User: A lone phenylalanine is the only aromatic residue in this site, on an HTH tetR-type domain-containing protein from Micrococcales. The binder is a nanobody, numbered sequentially along its chain.

Target: MARLPIAVRRLEILEGAMLALKERGLADLRIKDIADASGASTATIHYHFSDLGELLLSVHDLATDRFARARVDLVATEPDAREKLRLLAATGLPVDEHDALVSALYELHSLHRKYPTHKRLVKLLFDQQVDLYAAVFEIGVAQGHFTLTRPARDLAALAVALEDAFGLHITSESGSITVPSAQRLLGVFLAEATGCDIEVAP

Starting nanobody: QVQLQESGGGLVQPGGSLRLSCAASGSVSSIYPMGWYRQPPGKQREWVATIRRTGKIRYADSVKGRFAISRDNAKNTVYLQMNDLKPEDTAVYYCNAGGPYDTSWGQGTQVTVSS

Predicted complex (target, then binder):
Amino acid sequence: MARLPIAVRRLEILEGAMLALKERGLADLRIKDIADASGASTATIHYHFSDLGELLLSVHDLATDRFARARVDLVATEPDAREKLRLLAATGLPVDEHDALVSALYELHSLHRKYPTHKRLVKLLFDQQVDLYAAVFEIGVAQGHFTLTRPARDLAALAVALEDAFGLHITSESGSITVPSAQRLLGVFLAEATGCDIEVAP
Amino acid sequence: QVQLQESGGGLVQPGGSLRLSCAASGSVSSIYPMGWYRQPPGKQREWVATIRRTGKIRYADSVKGRFAISRDNAKNTVYLQMNDLKPEDTAVYYCNAGGPYDTSWGQGTQVTVSS
């Protein structure tokens, strides 16, 4: 049978690492856990990554890119800013409490204190999401649909802050915030921010 | 990842009808709406119709009243019934669906409306 291309195998390892991070948490994560979750041997993992630190940076980079790129692409498919905003808000929350990509982003966030490379990714993701919300708010003003109660960038920063806080509670399975309750509360904020009722749901 | 397969395109005279199908396989997300888009010759891809998991449907003004989107959840398939076709409906039609971290497009199916 043909061997998987190097890039495909590397990606499988990174996806397995997201699952292992969700299950173990960052403090308890070992290369063996990633091997088990990805189906790769520890030798194969070491072939692709010098150490766990390089692997975790690659996971952080992948998760950041996927989260940001998918939202940009989805928003671009919709011409109406009210629908752009609905889709943006809905995709800013975890799919459910088992969302491995969002969980990985929260777990890896703690590395920013010691590692400038992780700190840069944390800043990049936040800035990208604020920019996207701000653009959608301004498009909606230009289309005549939104009347903003505050500057677009301030509302965008608040929206991202709500997503981040809600996502943390959802993925930690605290029970205080569920996906439906986060959707409703984010919708309340967006309605007050824009003067438009926004049904935050898929 | 979601894989999408469109079918049902073809050549039809003005006023005719076609029914497009889009079968989804893999990890189909119920979070996102499924939709049809089209790319007319020499133009950018444009939105046609969307159906949400809740059943809510939206149409582009240019096709409202002539096209009907529907879905069969048991088959993970979305349909676009296109009636009263006009030459300006000529395009490659694409299905879109996916999860929150990956947006999937089909390969497209050609619809040509010509006398």

How does the binder sit?

Reply: All structures and outcomes here are computed, and none has been checked by experiment. The binder's CDR1 lies against the target's L87 and T91, CDR2 meets a charged patch, and CDR3 reaches that phenylalanine, F67. Framework residues Y37 and W105 rest on the target's T77, and W47 on its P79. Each step swaps binder residues in the incumbent, the best design so far.

User: The first step pairs I31M in CDR1 with R52V in CDR2. I31 has no steady contact, while R52 lies against the target's like-charged R86, forms a salt bridge with E199 and hydrogen-bonds to the P202 backbone. What happens?

Reply: The design ranks far lower, with no reliable pose. Valine cannot make arginine's polar contacts, a plausible cause, though I31M may contribute.

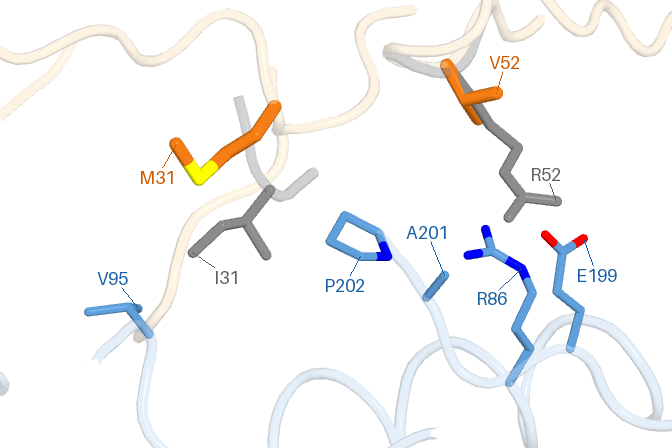
R52V and I31M overlaid on the earlier pose near target R86, E199 and P202, with old side chains gray, new ones orange and target residues blue. Each close-up shows one of several predicted models, with close polar atoms joined by dashes; only those that persist from model to model count as bonds in the text.

User: Y32, in CDR1, rests on the target's T91. What about Y32D?

Reply: The modelled interaction gets much weaker, and the binder's placement becomes uncertain. A short, charged side chain probably makes a poor substitute for a ring on this largely nonpolar surface.

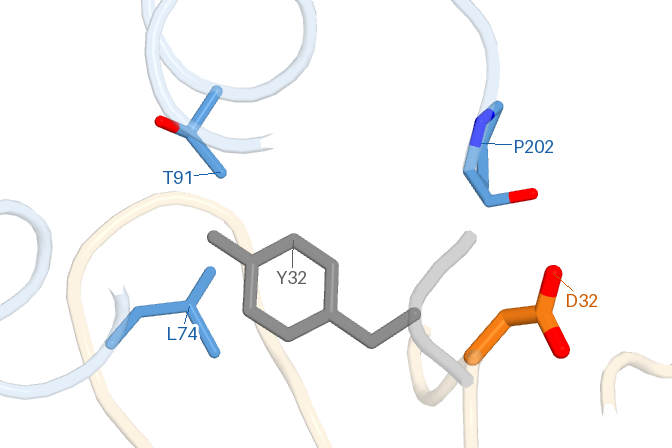
Y32D overlaid on the earlier pose, with target L74, T91 and P202.

User: Next come P33I and R58S. CDR1's P33 sits on the target's L87, and CDR2's R58 pairs with E78 and leans on E83.

Reply: That variant ranks lower. The pose shifts, I33 only grazes the target, and S58 has no steady partner. R52 leaves the target's R86 and E199 for E78 and E83, perhaps filling the vacancy left by R58. Either swap could be responsible.

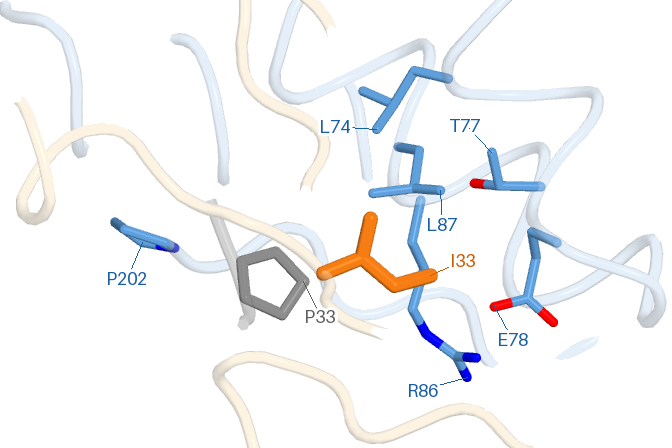
P33I with target L74, T77, E78 and L87.

User: And I31L with Y101H? I31 has no steady partner. The binder's Y101, in CDR3, lies against the target's F67, D99 and L101 and hydrogen-bonds to D99.

Reply: The ranking falls steeply, and no dependable pose emerges. Histidine may be too short to do the tyrosine's job, but its effect cannot be separated from that of I31L.

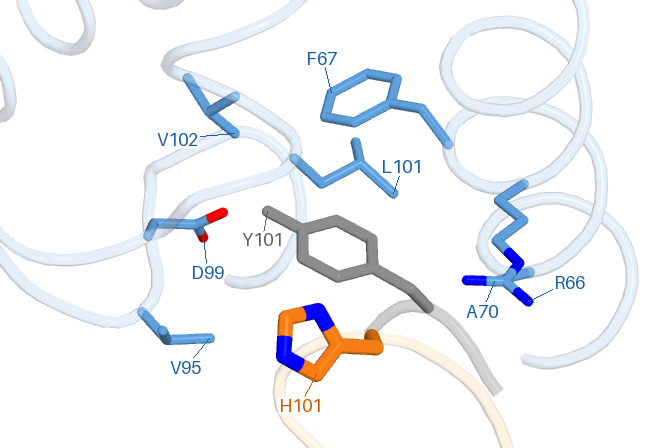
Y101H overlaid on the earlier pose, with target F67, D99 and L101.

User: Y32F removes only the hydroxyl from the ring on the target's T91. Does it matter?

Reply: Yes, the modelled interaction gets weaker. F32 lies against the target's A90, T91 and P202, while R52 gains a salt bridge to E83 and loses its bond to the P202 backbone. The ring seems enough to preserve a pose, but the contacts don't show why the hydroxyl helps.

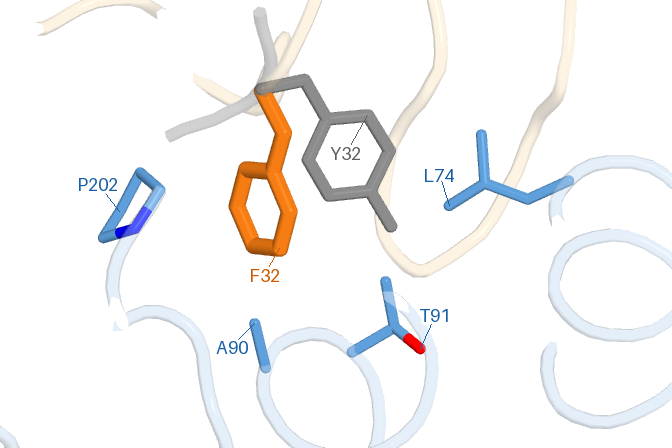
Y32F with target L74, A90, T91 and P202.

User: What about Y101T alone, replacing the tyrosine that meets the target's F67, D99 and L101?

Reply: It ranks far lower and has no convincing pose. Threonine retains a hydroxyl but lacks the ring and its reach, which suggests that a hydroxyl alone is not enough.

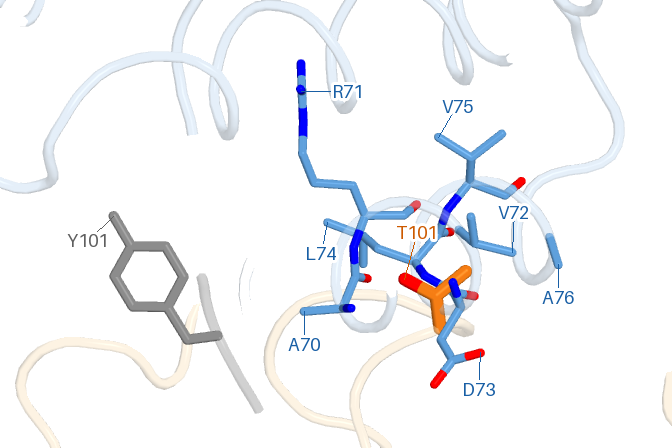
Y101T overlaid on the earlier pose, with target A70, D73 and L74.

User: Now Y32W and P100V. Y32 contacts the target's T91, and CDR3's P100 contacts its V95.

Reply: The modelled interaction weakens sharply, leaving the pose in doubt. Tryptophan might be too bulky, or valine might reshape CDR3. This pair cannot distinguish the two.

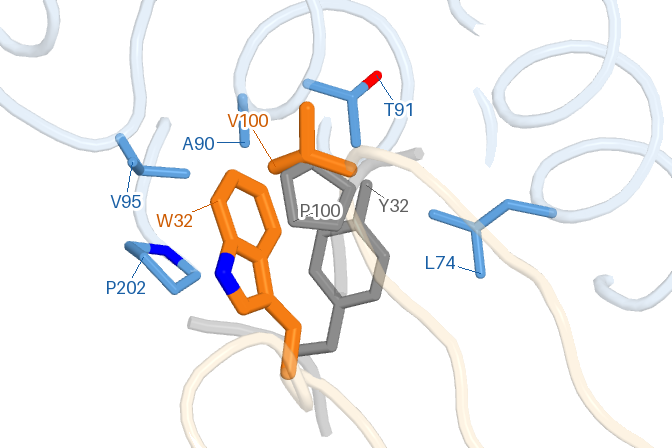
Y32W and P100V with target A90, T91 and V95.

User: How do Y32Q and Y101F fare, changing the ring on the target's T91 and the one bonded to its D99?

Reply: Together they rank much lower, without a trustworthy pose. Glutamine gives up one ring, and phenylalanine cannot donate the hydrogen bond. Both losses could matter.

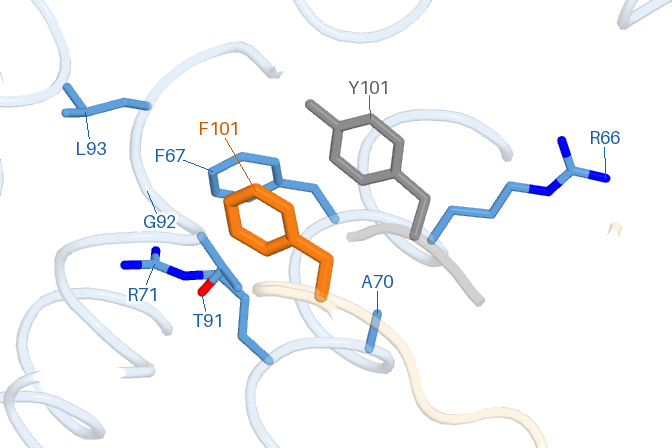
Y101F overlaid on the earlier pose, with target R66, F67 and A70.

User: R52W puts a large aromatic where arginine meets the target's R86, E199 and P202. What follows?

Reply: A much weaker modelled interaction, with no settled pose. Tryptophan could in principle stack on R86, but it cannot form a salt bridge, so size apparently does not replace arginine's charge and flexible reach.

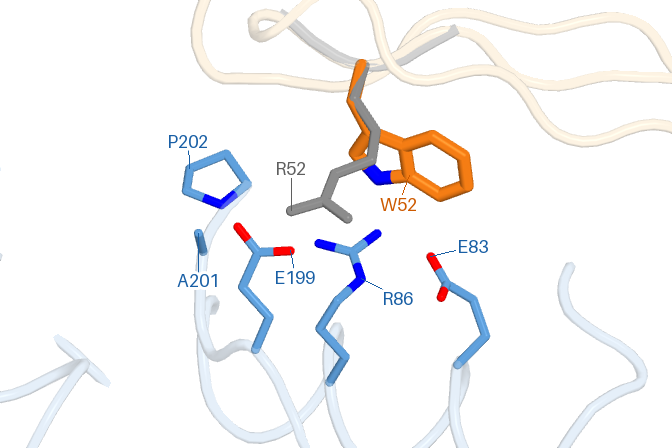
R52W overlaid on the earlier pose, with target R86, E199 and P202.

User: D102E lengthens an acidic CDR3 residue that only brushes the target's A70. Any effect?

Reply: It ranks higher and becomes the incumbent. E102 still only brushes A70, so the contacts leave the gain unexplained.

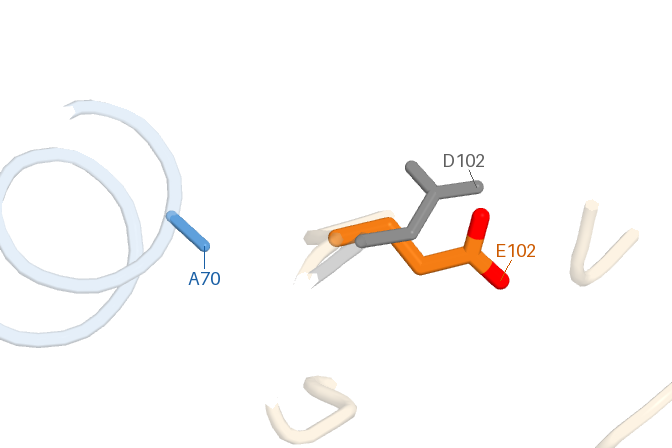
D102E beside target A70.

User: Then I31A and P100H, where I31 has no steady contact and P100 rests on the target's V95?

Reply: The modelled interaction gets stronger, and both swaps join E102 in the incumbent. H100 keeps the target's V95, adds T91 and hydrogen-bonds to the L93 backbone. A31 lightly touches P202, and Y101 gains the target's R66. Histidine offers a flat ring and a hydrogen-bond donor, which may suit this loop edge, but neither swap can take sole credit.

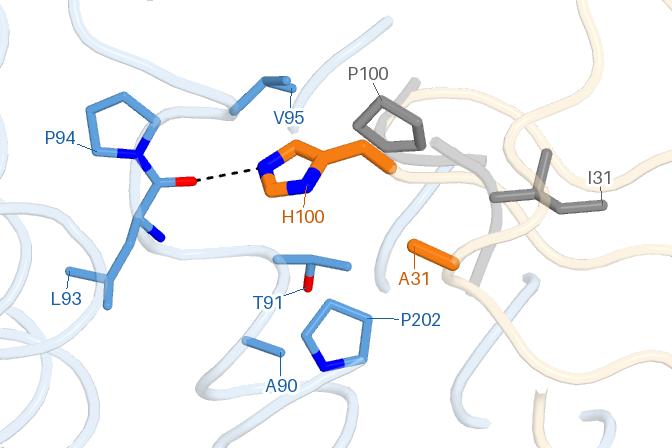
P100H and I31A with target T91, L93, V95 and P202.

User: In this incumbent, Y32 lies against the target's L74, T91 and P202. What does Y32N do?

Reply: It ranks far lower. N32 barely reaches P202, and H100 picks up a hydrogen bond to the target's T91 backbone. A small polar amide probably covers this surface poorly.

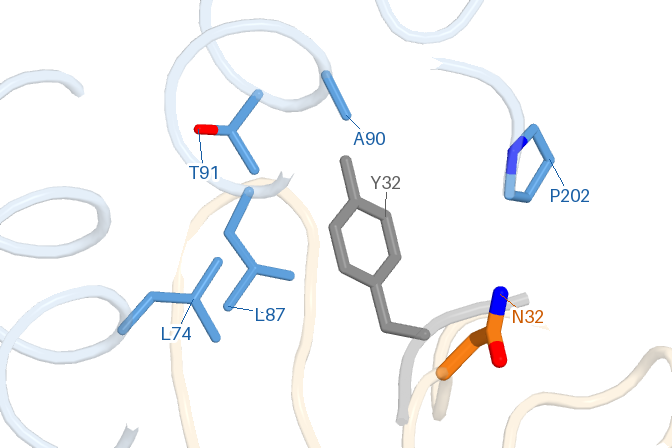
Y32N with target L74, T91 and P202.

User: And R52L? Here the arginine lies against the target's R86, positive charge beside positive charge.

Reply: The modelled interaction becomes far weaker, with no reliable pose. Removing the apparent repulsion does not pay. The target's nearby acids, E83 and E199, may make the patch more welcoming to arginine than R86 alone suggests.

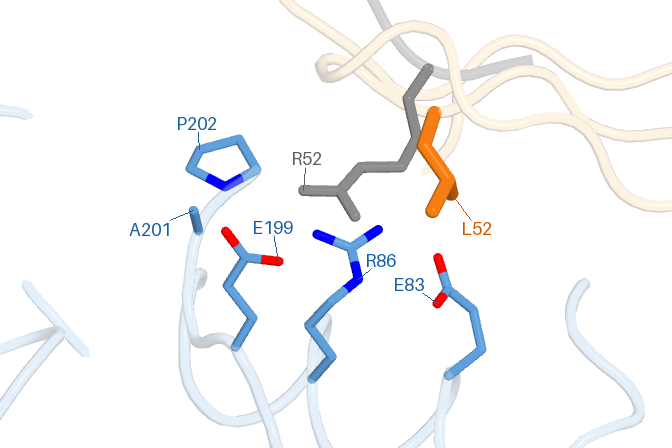
R52L overlaid on the earlier pose, with target E83, R86 and E199.

User: Y32G removes the side chain on the target's L74, T91 and P202, while T103I changes a CDR3 residue resting on its D73. What is the result?

Reply: The pair ranks lower. G32 has no steady contact, I103 touches the target's D73 and L74, and Y101 loses R66. The drop is milder than with Y32N, so isoleucine may compensate in part, or glycine may simply be less disruptive than asparagine.

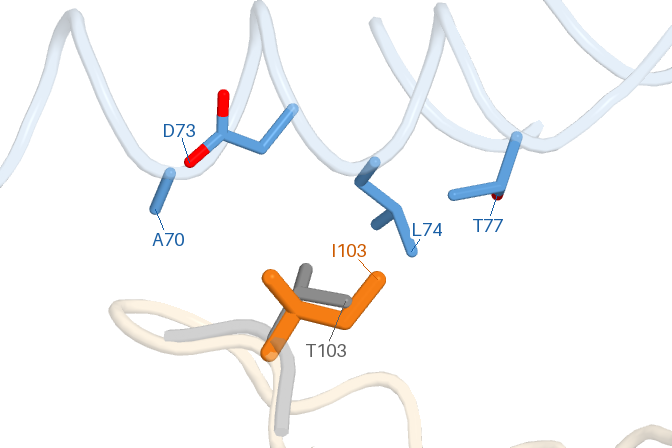
T103I with target D73, L74 and T77.

User: What about P33G, replacing the proline on the target's L87?

Reply: The modelled interaction gets much stronger, and G33 is carried forward. Glycine makes no steady contact itself, but neighbouring Y32 gains the target's A90, while Y101 loses F67. The extra room or backbone freedom probably lets Y32 settle more fully onto the target.

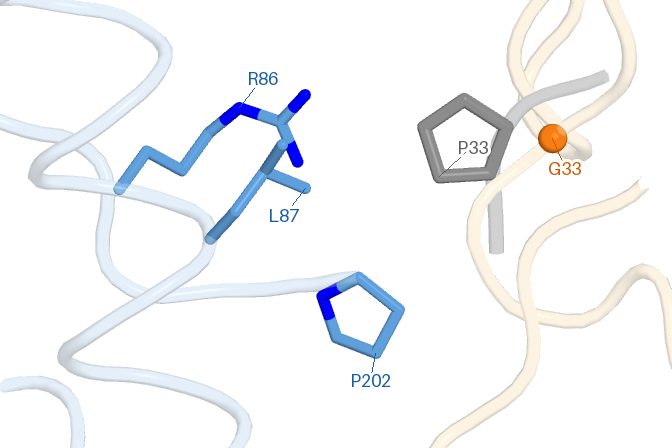
P33G with target R86, L87 and P202.

User: G98, in CDR3, just grazes the target's L74. How does G98L compare?

Reply: The ranking is essentially unchanged, so the incumbent keeps glycine. L98 does nestle against the target's L74 and T77. There is apparently room for it, but added contact need not bring a predicted gain.

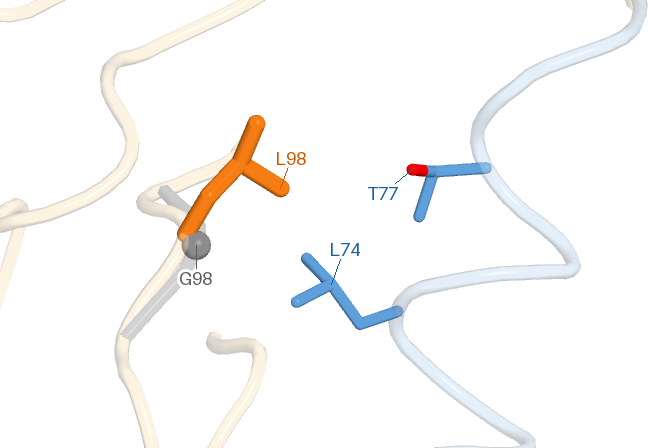
G98L with target L74 and T77.

User: Next are Y32E and Y101F. Y32 now covers the target's L74, L87, A90, T91 and P202, and Y101 touches R66, D99 and L101, still bonding to D99.

Reply: This variant ranks far lower, and its pose is unresolved. A charge on the nonpolar patch and the lost hydrogen bond are both plausible causes. Y101F again comes with a swap at 32, so its own cost is unknown.

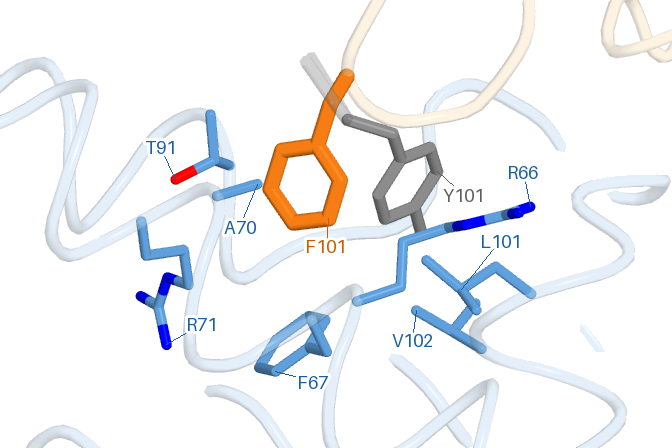
Y101F with target R66, F67 and L101.

User: And Y32L with R58S? Y32 covers that same patch, while R58 pairs with the target's E78 and leans on E83.

Reply: The modelled interaction is much weaker. The pose shifts, with L32 only skimming the target's L74 and T91, and S58 hydrogen-bonding to E78. The binder's W47, K56 and Y101 gain contacts with T77, E83 and F67 respectively, but R52 leaves R86 and Y37 loses a bond to the T77 backbone. Leucine may not replace a broad ring, though the lost salt bridge could also contribute.

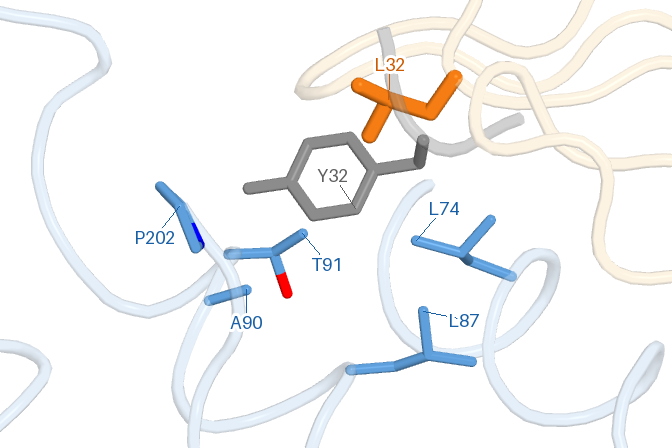
Y32L with target L74, L87, A90 and T91.

User: Which design comes out best?

Reply: The one carrying I31A, P33G, P100H and D102E. It ranks far higher than the start, and its interface is predicted with confidence.

Final nanobody: QVQLQESGGGLVQPGGSLRLSCAASGSVSSAYGMGWYRQPPGKQREWVATIRRTGKIRYADSVKGRFAISRDNAKNTVYLQMNDLKPEDTAVYYCNAGGHYETSWGQGTQVTVSS

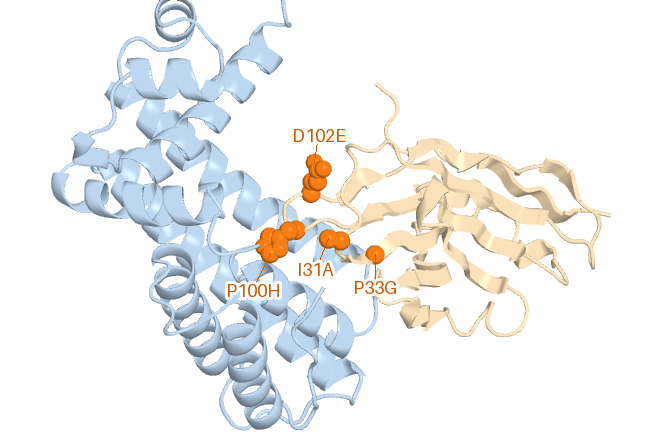
The final complex, with the target pale blue, the binder pale orange and the side chains that differ from the start as orange spheres.

User: So what does this target want from a binder?

Reply: The predictions favor tyrosine at binder position 32, spread over the target's L74, L87, A90, T91 and P202, with glycine beside it at 33. They favor arginine at 52, lying along the target's R86 and reaching E199 and the P202 backbone, and tyrosine at 101, touching the target's R66 and L101 and bonding to D99.

Histidine at binder position 100, meeting the target's T91, V95 and L93 backbone, is favored together with alanine at 31. Glutamate at 102 helps for no visible reason. R58 pairs with the target's E78 and looks worth keeping, although it is never swapped alone. The framework's Y37, W47 and W105 cover the target's T77 and P79, but go untested.

The predictions argue against small polar or acidic residues at binder position 32, and even phenylalanine costs something there. They also argue against hydrophobic replacements for R52 and against trading the ring at 101 for threonine.